# Editing a minibinder against a bacterial DUF1272 protein

The starting design is a helical minibinder of 92 residues, and its target is a bacterial DUF1272 domain-containing protein, possibly just one domain of it.

Target sequence: MALEMRERCQRCAWPLGPDDDAAYVCSYESTFCATCANELNGICTDCSGELVRRPRRVRKSSGAETPSQA

Starting design: SSKIKINLATATIEDIEKVIRENPEEIEAVEDAMSDEDLRRLDELVDAGDAEGVLDLGAAIQKKNPKIKDENQPAHKVLIHLLAKRAAAKAG

The two are predicted to dock like this:
């Protein structure tokens, strides 16, 4: 299962595109913008676990047809 | 580095206006970094009562503007949330 790339801060609704470099997530993928994550002191309101910076999702080059190699 | 600390999820318009008055240099830097066209587009969305549109345009402005993205994100978000809350009040 891939990381869920939620597109808005769940606290203030600020948009967070999948390529945004300032989105924060907990281990359950609750998602916050940088401003809300800082206000929360890096602690998720849903699970009380840490908030870490979400990896950016980079689109593959055009022509990608086989996403997995097993 | 930003000194702005505010809960934008629960802040009132008055709370945000106080933060703006207390941080005039950061707010001026954000306003100076925005084009007149983007400022006009934000005004139009506020007048239309389109709070979600204000947030969407505000995030797009941040993405395309390194002075905001790299140096003034907190002040920019404060300003945009003020405008979104004003838009929401107008839609009610």
């Amino acid at each position: 299962m891939a990381l869920e790339m939620r597109e808005r801060c769940q606290r203030c609704a600020w948009p967070l595109g999948p390529d945004d470099d300032a989105a924060y997530v907990c281990s359950y993928e609750s998602t916050f913008c940088a401003t809300c994550a800082n206000e929360l002191n890096g602690i998720c309101t849903d699970c009380s676990g840490e908030l870490v910076r979400r990896p950016r999702r980079v689109r593959k080059s055009s022509g990608a047809e086989t996403p997995s190699q097993a | 580095s930003s000194k702005i600390k505010i809960n934008l999820a629960t802040a009132t318009i008055e709370d945000i206006e106080k933060v703006i008055r207390e941080n005039p240099e950061e707010i001026e830097a954000v306003e100076d970094a925005m084009s007149d066209e983007d400022l006009r587009r934000l005004d139009e969305l506020v007048d239309a009562g389109d709070a979600e549109g204000v947030l969407d345009l505000g995030a797009a402005i941040q993405k395309k503007n390194p002075k905001i993205k790299d140096e003034n994100q907190p002040a920019h978000k404060v300003l945009i949330h003020l405008l979104a809350k004003r838009a929401a009040a107008k839609a009610g």

The binder's fourth and fifth helices gather around Trp14 in a target loop, meeting it with Leu55, Ala59, His76, Lys77, Ile80 and His81. Binder Glu52 and Asp56 form salt bridges with target Arg8, while binder Lys63 and Lys69 pair with target Asp19 and Asp21, respectively. Near the binder's N-terminus, Asn7 and Ala9 meet target Arg11.

All structures and outcomes here come from computation, not from measurements of affinity. Each variant is made from the baseline, the best design so far, and compared with it.

## 1. G58V

Q: Binder Gly58, in helix 4, grazes target Trp14. Would G58V make a stronger or a weaker candidate for binding?

A: Much weaker, the prediction suggests, so the baseline stays. The variant has no reliable placement on the target. Valine's branched side chain may need room that this site lacks.

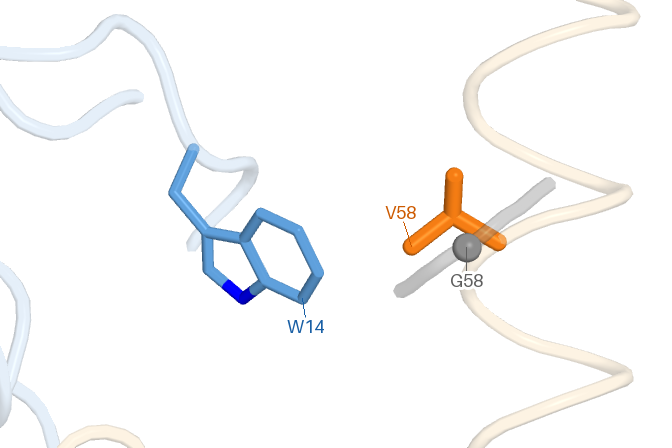
G58V near target Trp14, laid onto the baseline pose, with the old residue gray, the new one orange and the target blue. The close-ups each come from a single predicted structure, whose polar contacts are dashed; the text goes by what most predictions agree on, which may be fewer bonds.

## 2. G58F

Q: If the same glycine beside target Trp14 takes an aromatic ring, in G58F, does predicted binding go down?

A: Yes, steeply, and the edit is dropped. Again no trustworthy pose emerges. Since valine and phenylalanine both fare badly, crowding is a plausible shared cause.

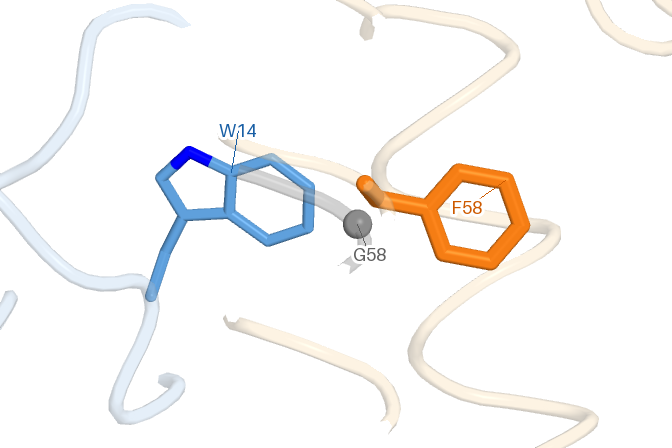
G58F laid onto the baseline pose, with target Trp14.

## 3. Q73G

Q: Binder Gln73, in helix 5, has no consistent target contact. Is Q73G predicted to outperform the baseline?

A: No, it falls far short and is set aside. Its position on the target becomes uncertain, which no lost contact explains. Glycine's flexibility may loosen the start of a helix that supplies several of target Trp14's partners.

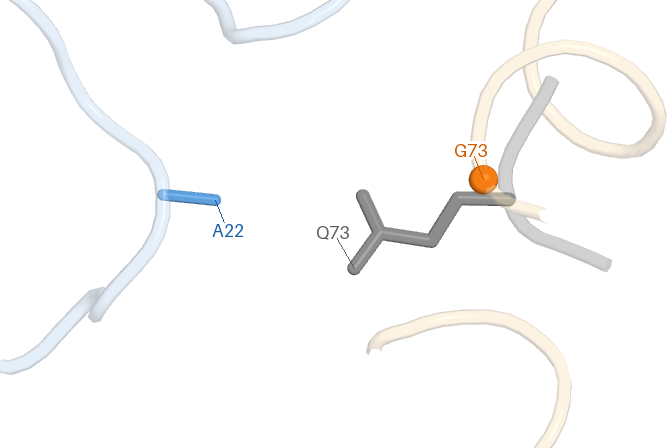
Q73G laid onto the baseline pose, with target Ala22.

## 4. I68L/K77Q

Q: Binder Ile68 lies in a loop without steady target contact. Binder Lys77, in helix 5, rests against target Trp14 and hydrogen-bonds to target Thr35. Which way does predicted binding move with I68L/K77Q?

A: Upward, and both edits enter the baseline. Leu68 still has no steady partner on the target, and Gln77 keeps the lysine's contacts. A neutral amide may suit these uncharged partners, or leucine may settle the loop, but neither edit can be credited separately.

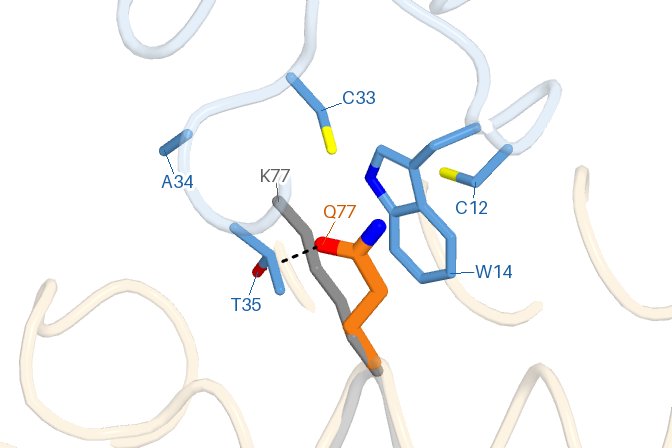
K77Q with target Cys12, Trp14, Cys33, Ala34 and Thr35.

## 5. L8E

Q: Binder Leu8, in the N-terminal loop, brushes target Cys12, Thr35 and Glu39. Would L8E be a stronger or a weaker candidate?

A: Far weaker by prediction, so leucine stays. The variant cannot be placed with confidence. Glutamate probably pays for bringing charge into a partly sheltered spot, and target Glu39 may repel it.

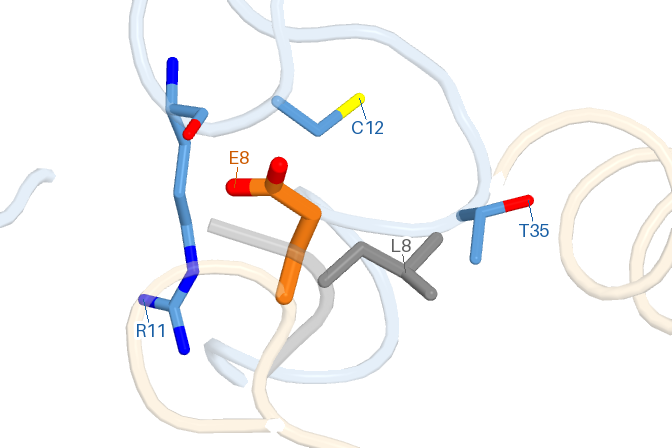
L8E laid onto the baseline pose, with target Arg11, Cys12 and Thr35.

## 6. I6N

Q: Binder Ile6, in the same loop, makes only glancing contact with target Glu39. Does I6N lower predicted binding?

A: Yes, and the baseline is unchanged. Asn6 lightly touches target Thr35 and Glu39, so the contacts offer little explanation. Isoleucine's nonpolar bulk may help hold the binder's loop in shape.

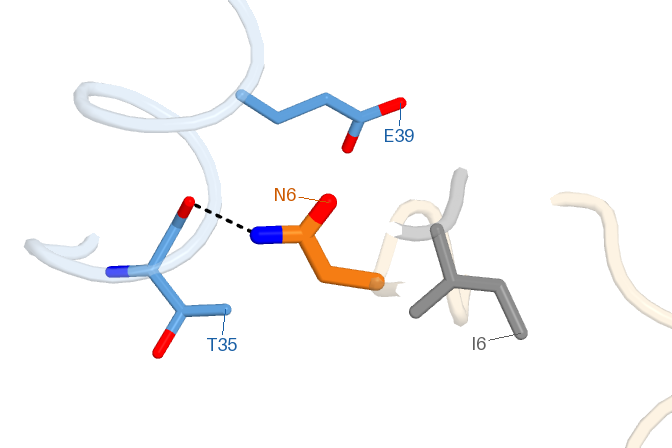
I6N with target Thr35 and Glu39.

## 7. H76F

Q: Binder His76, in helix 5, lies against target Trp14. Is H76F expected to outperform the baseline?

A: Yes, and it is carried forward. Phe76 keeps that contact, and the gain comes despite losing the salt bridge from binder Lys69 to target Asp21. A larger, nonpolar ring probably fits the tryptophan better and avoids burying histidine's polar nitrogens.

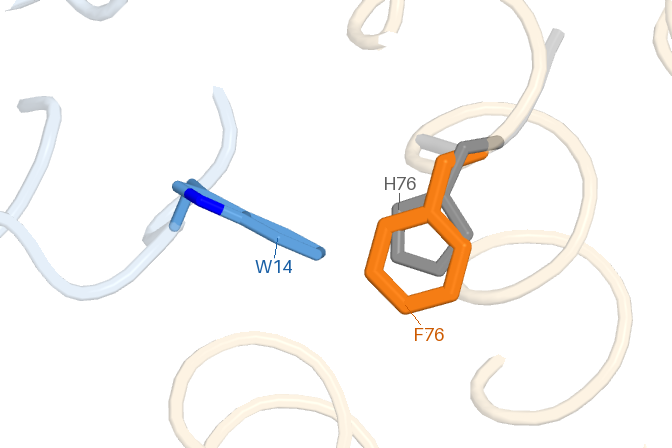
H76F with target Trp14.

## 8. N7H/Q62R

Q: Binder Asn7, in the N-terminal loop, hydrogen-bonds to target Arg11 and leans on target Glu39. Binder Gln62, in helix 4, skims target Trp14. Where does predicted binding go with N7H/Q62R?

A: Sharply downward, and neither edit is kept. His7 retains asparagine's contacts and adds a hydrogen bond to target Glu39, while Arg62 forms a salt bridge with target Asp20. Binder Leu8 trades target Cys12 for Thr35. The new polar contacts might come at the cost of fit, but the cause is unclear and either edit could be responsible.

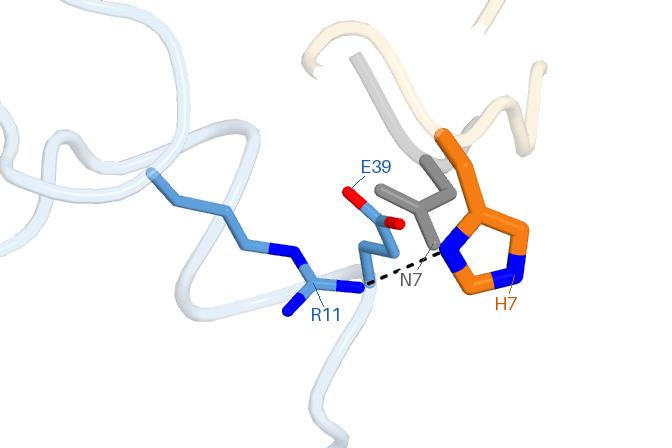
N7H with target Arg11 and Glu39.

## 9. E52D

Q: Binder Glu52, in helix 4, lies along target Arg8 and forms a salt bridge with it. Would E52D be a stronger or a weaker candidate?

A: Much weaker in the model, so glutamate remains. Asp52 keeps the salt bridge but loses the close packing. Binder Lys5 also loses its packing with target Asn38, as does binder Leu8 with target Cys12. Reaching the arginine with a shorter side chain may shift the whole binder.

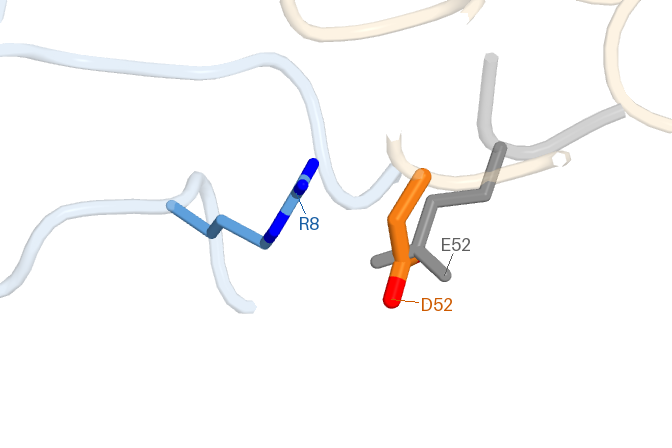
E52D with target Arg8.

## 10. N7E/Q62V

Q: Binder Asn7 meets target Arg11 and Glu39, and binder Gln62 just reaches target Trp14. Does predicted binding drop with N7E/Q62V?

A: Yes, by a wide margin, and both edits are discarded. Glu7 forms a salt bridge with target Arg11 but no longer rests on Glu39, which may repel it. Val62 still grazes target Trp14. Binder Glu52 and Lys63 lose their salt bridges to target Arg8 and Asp19, and binder Lys5 its packing with target Asn38. The disruption cannot be assigned to one edit.

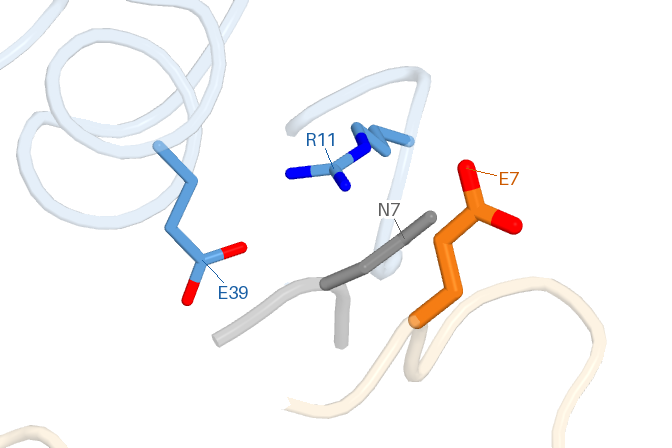
N7E with target Arg11 and Glu39.

## 11. I16L

Q: Binder Ile16, in helix 1, has no regular contact with the target. Is I16L predicted to outperform the baseline?

A: Yes, and it joins the baseline. Leu16 makes no steady target contact either, but binder Leu8 now nestles against target Thr35 and Cys36. Leucine, which favors helices more than isoleucine does, may adjust the binder's fold and seat the N-terminal loop better.

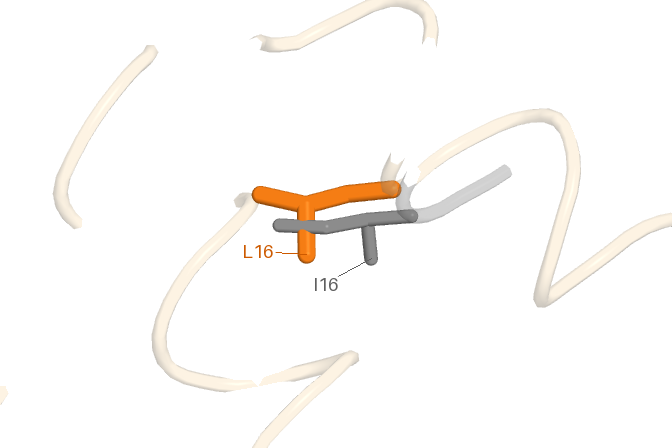
I16L, with no target residue close enough to be drawn.

## 12. Q62S

Q: Binder Gln62 sits at the edge of target Trp14. Which direction does predicted binding take with Q62S alone?

A: Downward, so glutamine stays. Ser62 keeps the faint contact, and binder Lys69 regains its salt bridge to target Asp21, leaving the decline unexplained by contacts. Glutamine may support helix 4 better than serine or valine, while lacking arginine's charge.

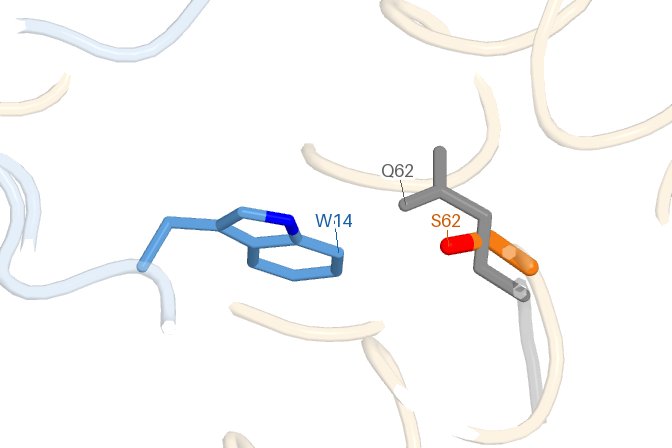
Q62S with target Trp14.

## 13. K5R

Q: Binder Lys5, in the N-terminal loop, lies against target Asn38 and Glu39 and hydrogen-bonds to target Asn41. Would K5R be a stronger or a weaker candidate?

A: Stronger, the prediction suggests, and it becomes the baseline. Arg5 gives up the packing with target Glu39, keeps the Asn38 and Asn41 contacts, and adds a hydrogen bond to the backbone of target Asn38. Its broad guanidinium group likely bridges these acceptors better than lysine's amine.

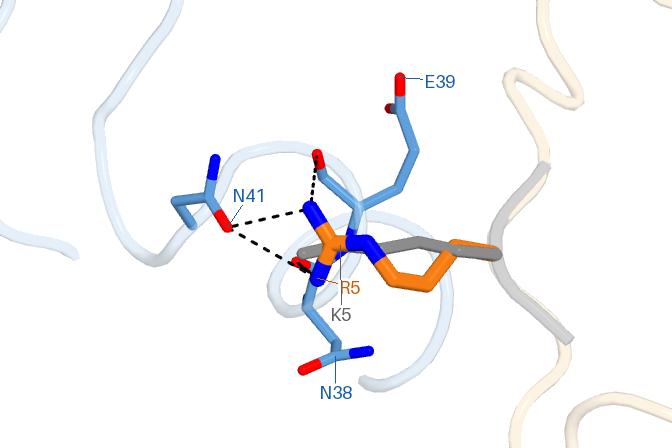
K5R with target Asn38, Glu39 and Asn41.

## 14. R5A

Q: Binder Arg5 rests on target Asn38 and hydrogen-bonds to its backbone and to target Asn41. Does R5A reduce predicted binding?

A: Yes, so arginine is retained. Ala5 only brushes target Asn38 and Glu39, and the hydrogen bonds disappear. The site seems to reward a long side chain that donates them.

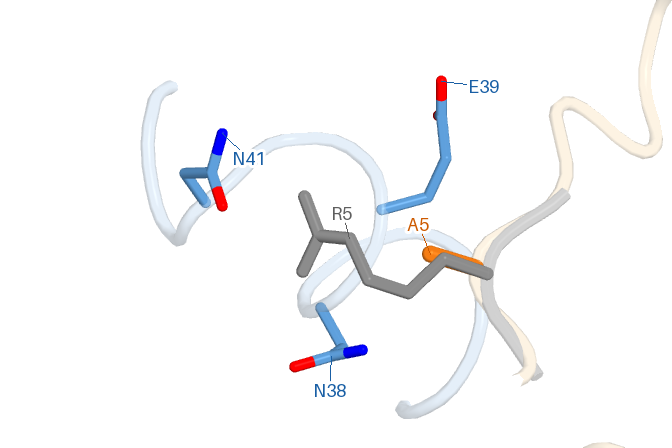
R5A with target Asn38, Glu39 and Asn41.

## 15. I6V/F76A

Q: Binder Ile6 grazes target Glu39, and binder Phe76 presses against target Trp14. Is I6V/F76A expected to outperform the baseline?

A: No, it does far worse, and neither edit stays. Val6 lightly touches target Thr35 and Glu39, while Ala76 has no steady target contact. Binder Leu55 and Pro74 gain contacts with target Pro15 and Thr35, respectively, and binder Leu8 loses target Cys36. A gap left by the missing ring is a plausible cause, though the smaller residue at position 6 may contribute.

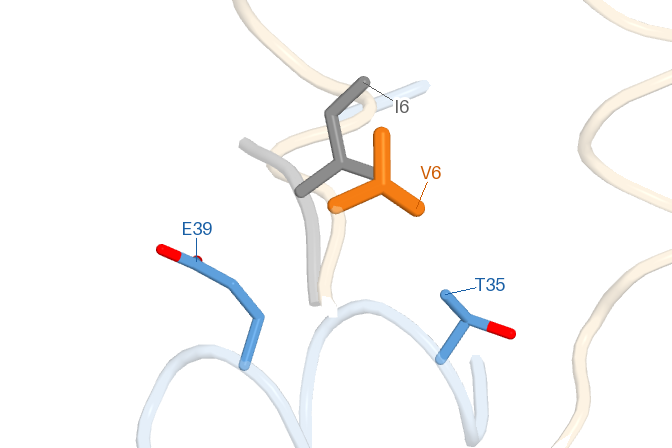
I6V with target Thr35 and Glu39.

## 16. L55V

Q: Binder Leu55, in helix 4, sits against target Ala13 and Trp14. Which way does predicted binding move with L55V?

A: It stays about level, and the baseline keeps leucine. Val55 holds target Trp14 but loses Ala13. Binder Leu8 also loses packing with target Thr35, and binder Glu52 with target Arg8. Keeping a nonpolar contact with the tryptophan may be enough here.

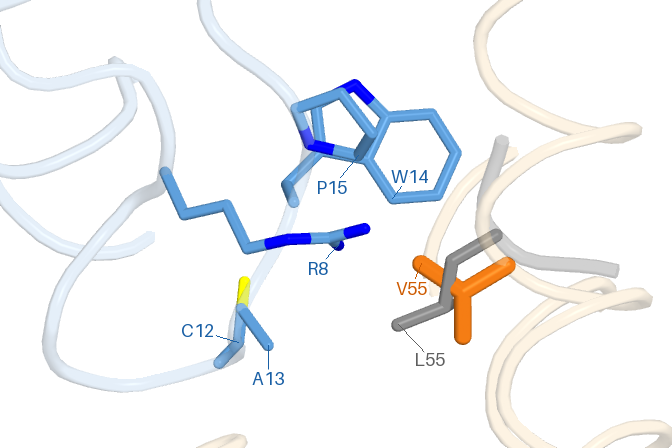
L55V with target Arg8, Cys12, Ala13, Trp14 and Pro15.

## The final design

The best design overall carries K5R/I16L/I68L/H76F/K77Q. Its interface is modelled with confidence, and it is predicted to bind far better than the start.

Final sequence: SSKIRINLATATIEDLEKVIRENPEEIEAVEDAMSDEDLRRLDELVDAGDAEGVLDLGAAIQKKNPKLKDENQPAFQVLIHLLAKRAAAKAG

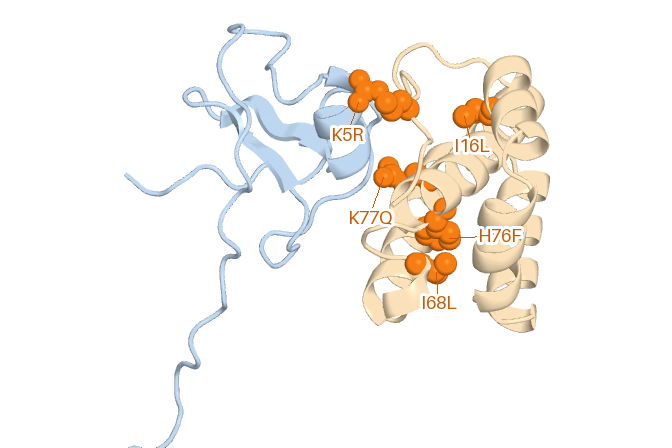
The final complex, with the target pale blue, the binder pale orange and the side chains that differ from the start as orange spheres.

## What this target wants

The predictions favor a close, largely nonpolar fit around target Trp14, formed by binder Leu55, Ala59, Phe76, Gln77, Ile80 and His81. Phenylalanine is preferred over histidine at position 76, and position 55 tolerates valine. Nearby, position 58 does best as glycine and position 62 as glutamine.

In the binder's N-terminal loop, they favor a long hydrogen-bond donor, arginine, at position 5 for target Asn38 and Asn41. They also favor isoleucine at 6 and leucine at 8, the latter facing target Cys12, Thr35 and Cys36. Binder Asn7 keeps its hydrogen bond to target Arg11, though it is never edited alone. Leucine at binder position 16 appears to support this loop indirectly.

Around the rim, binder Glu52 and Asp56 pair with target Arg8, and binder Lys63 and Lys69 with target Asp19 and Asp21. Length appears to matter as well as charge at position 52, whereas the Lys69 bridge seems less important.

The predictions disfavor bulk at binder position 58, negative charge at 8, aspartate at 52, glycine at 73 and trimming position 5 to alanine. They also caution against counting on a new salt bridge, since variants that gain one can still fare much worse.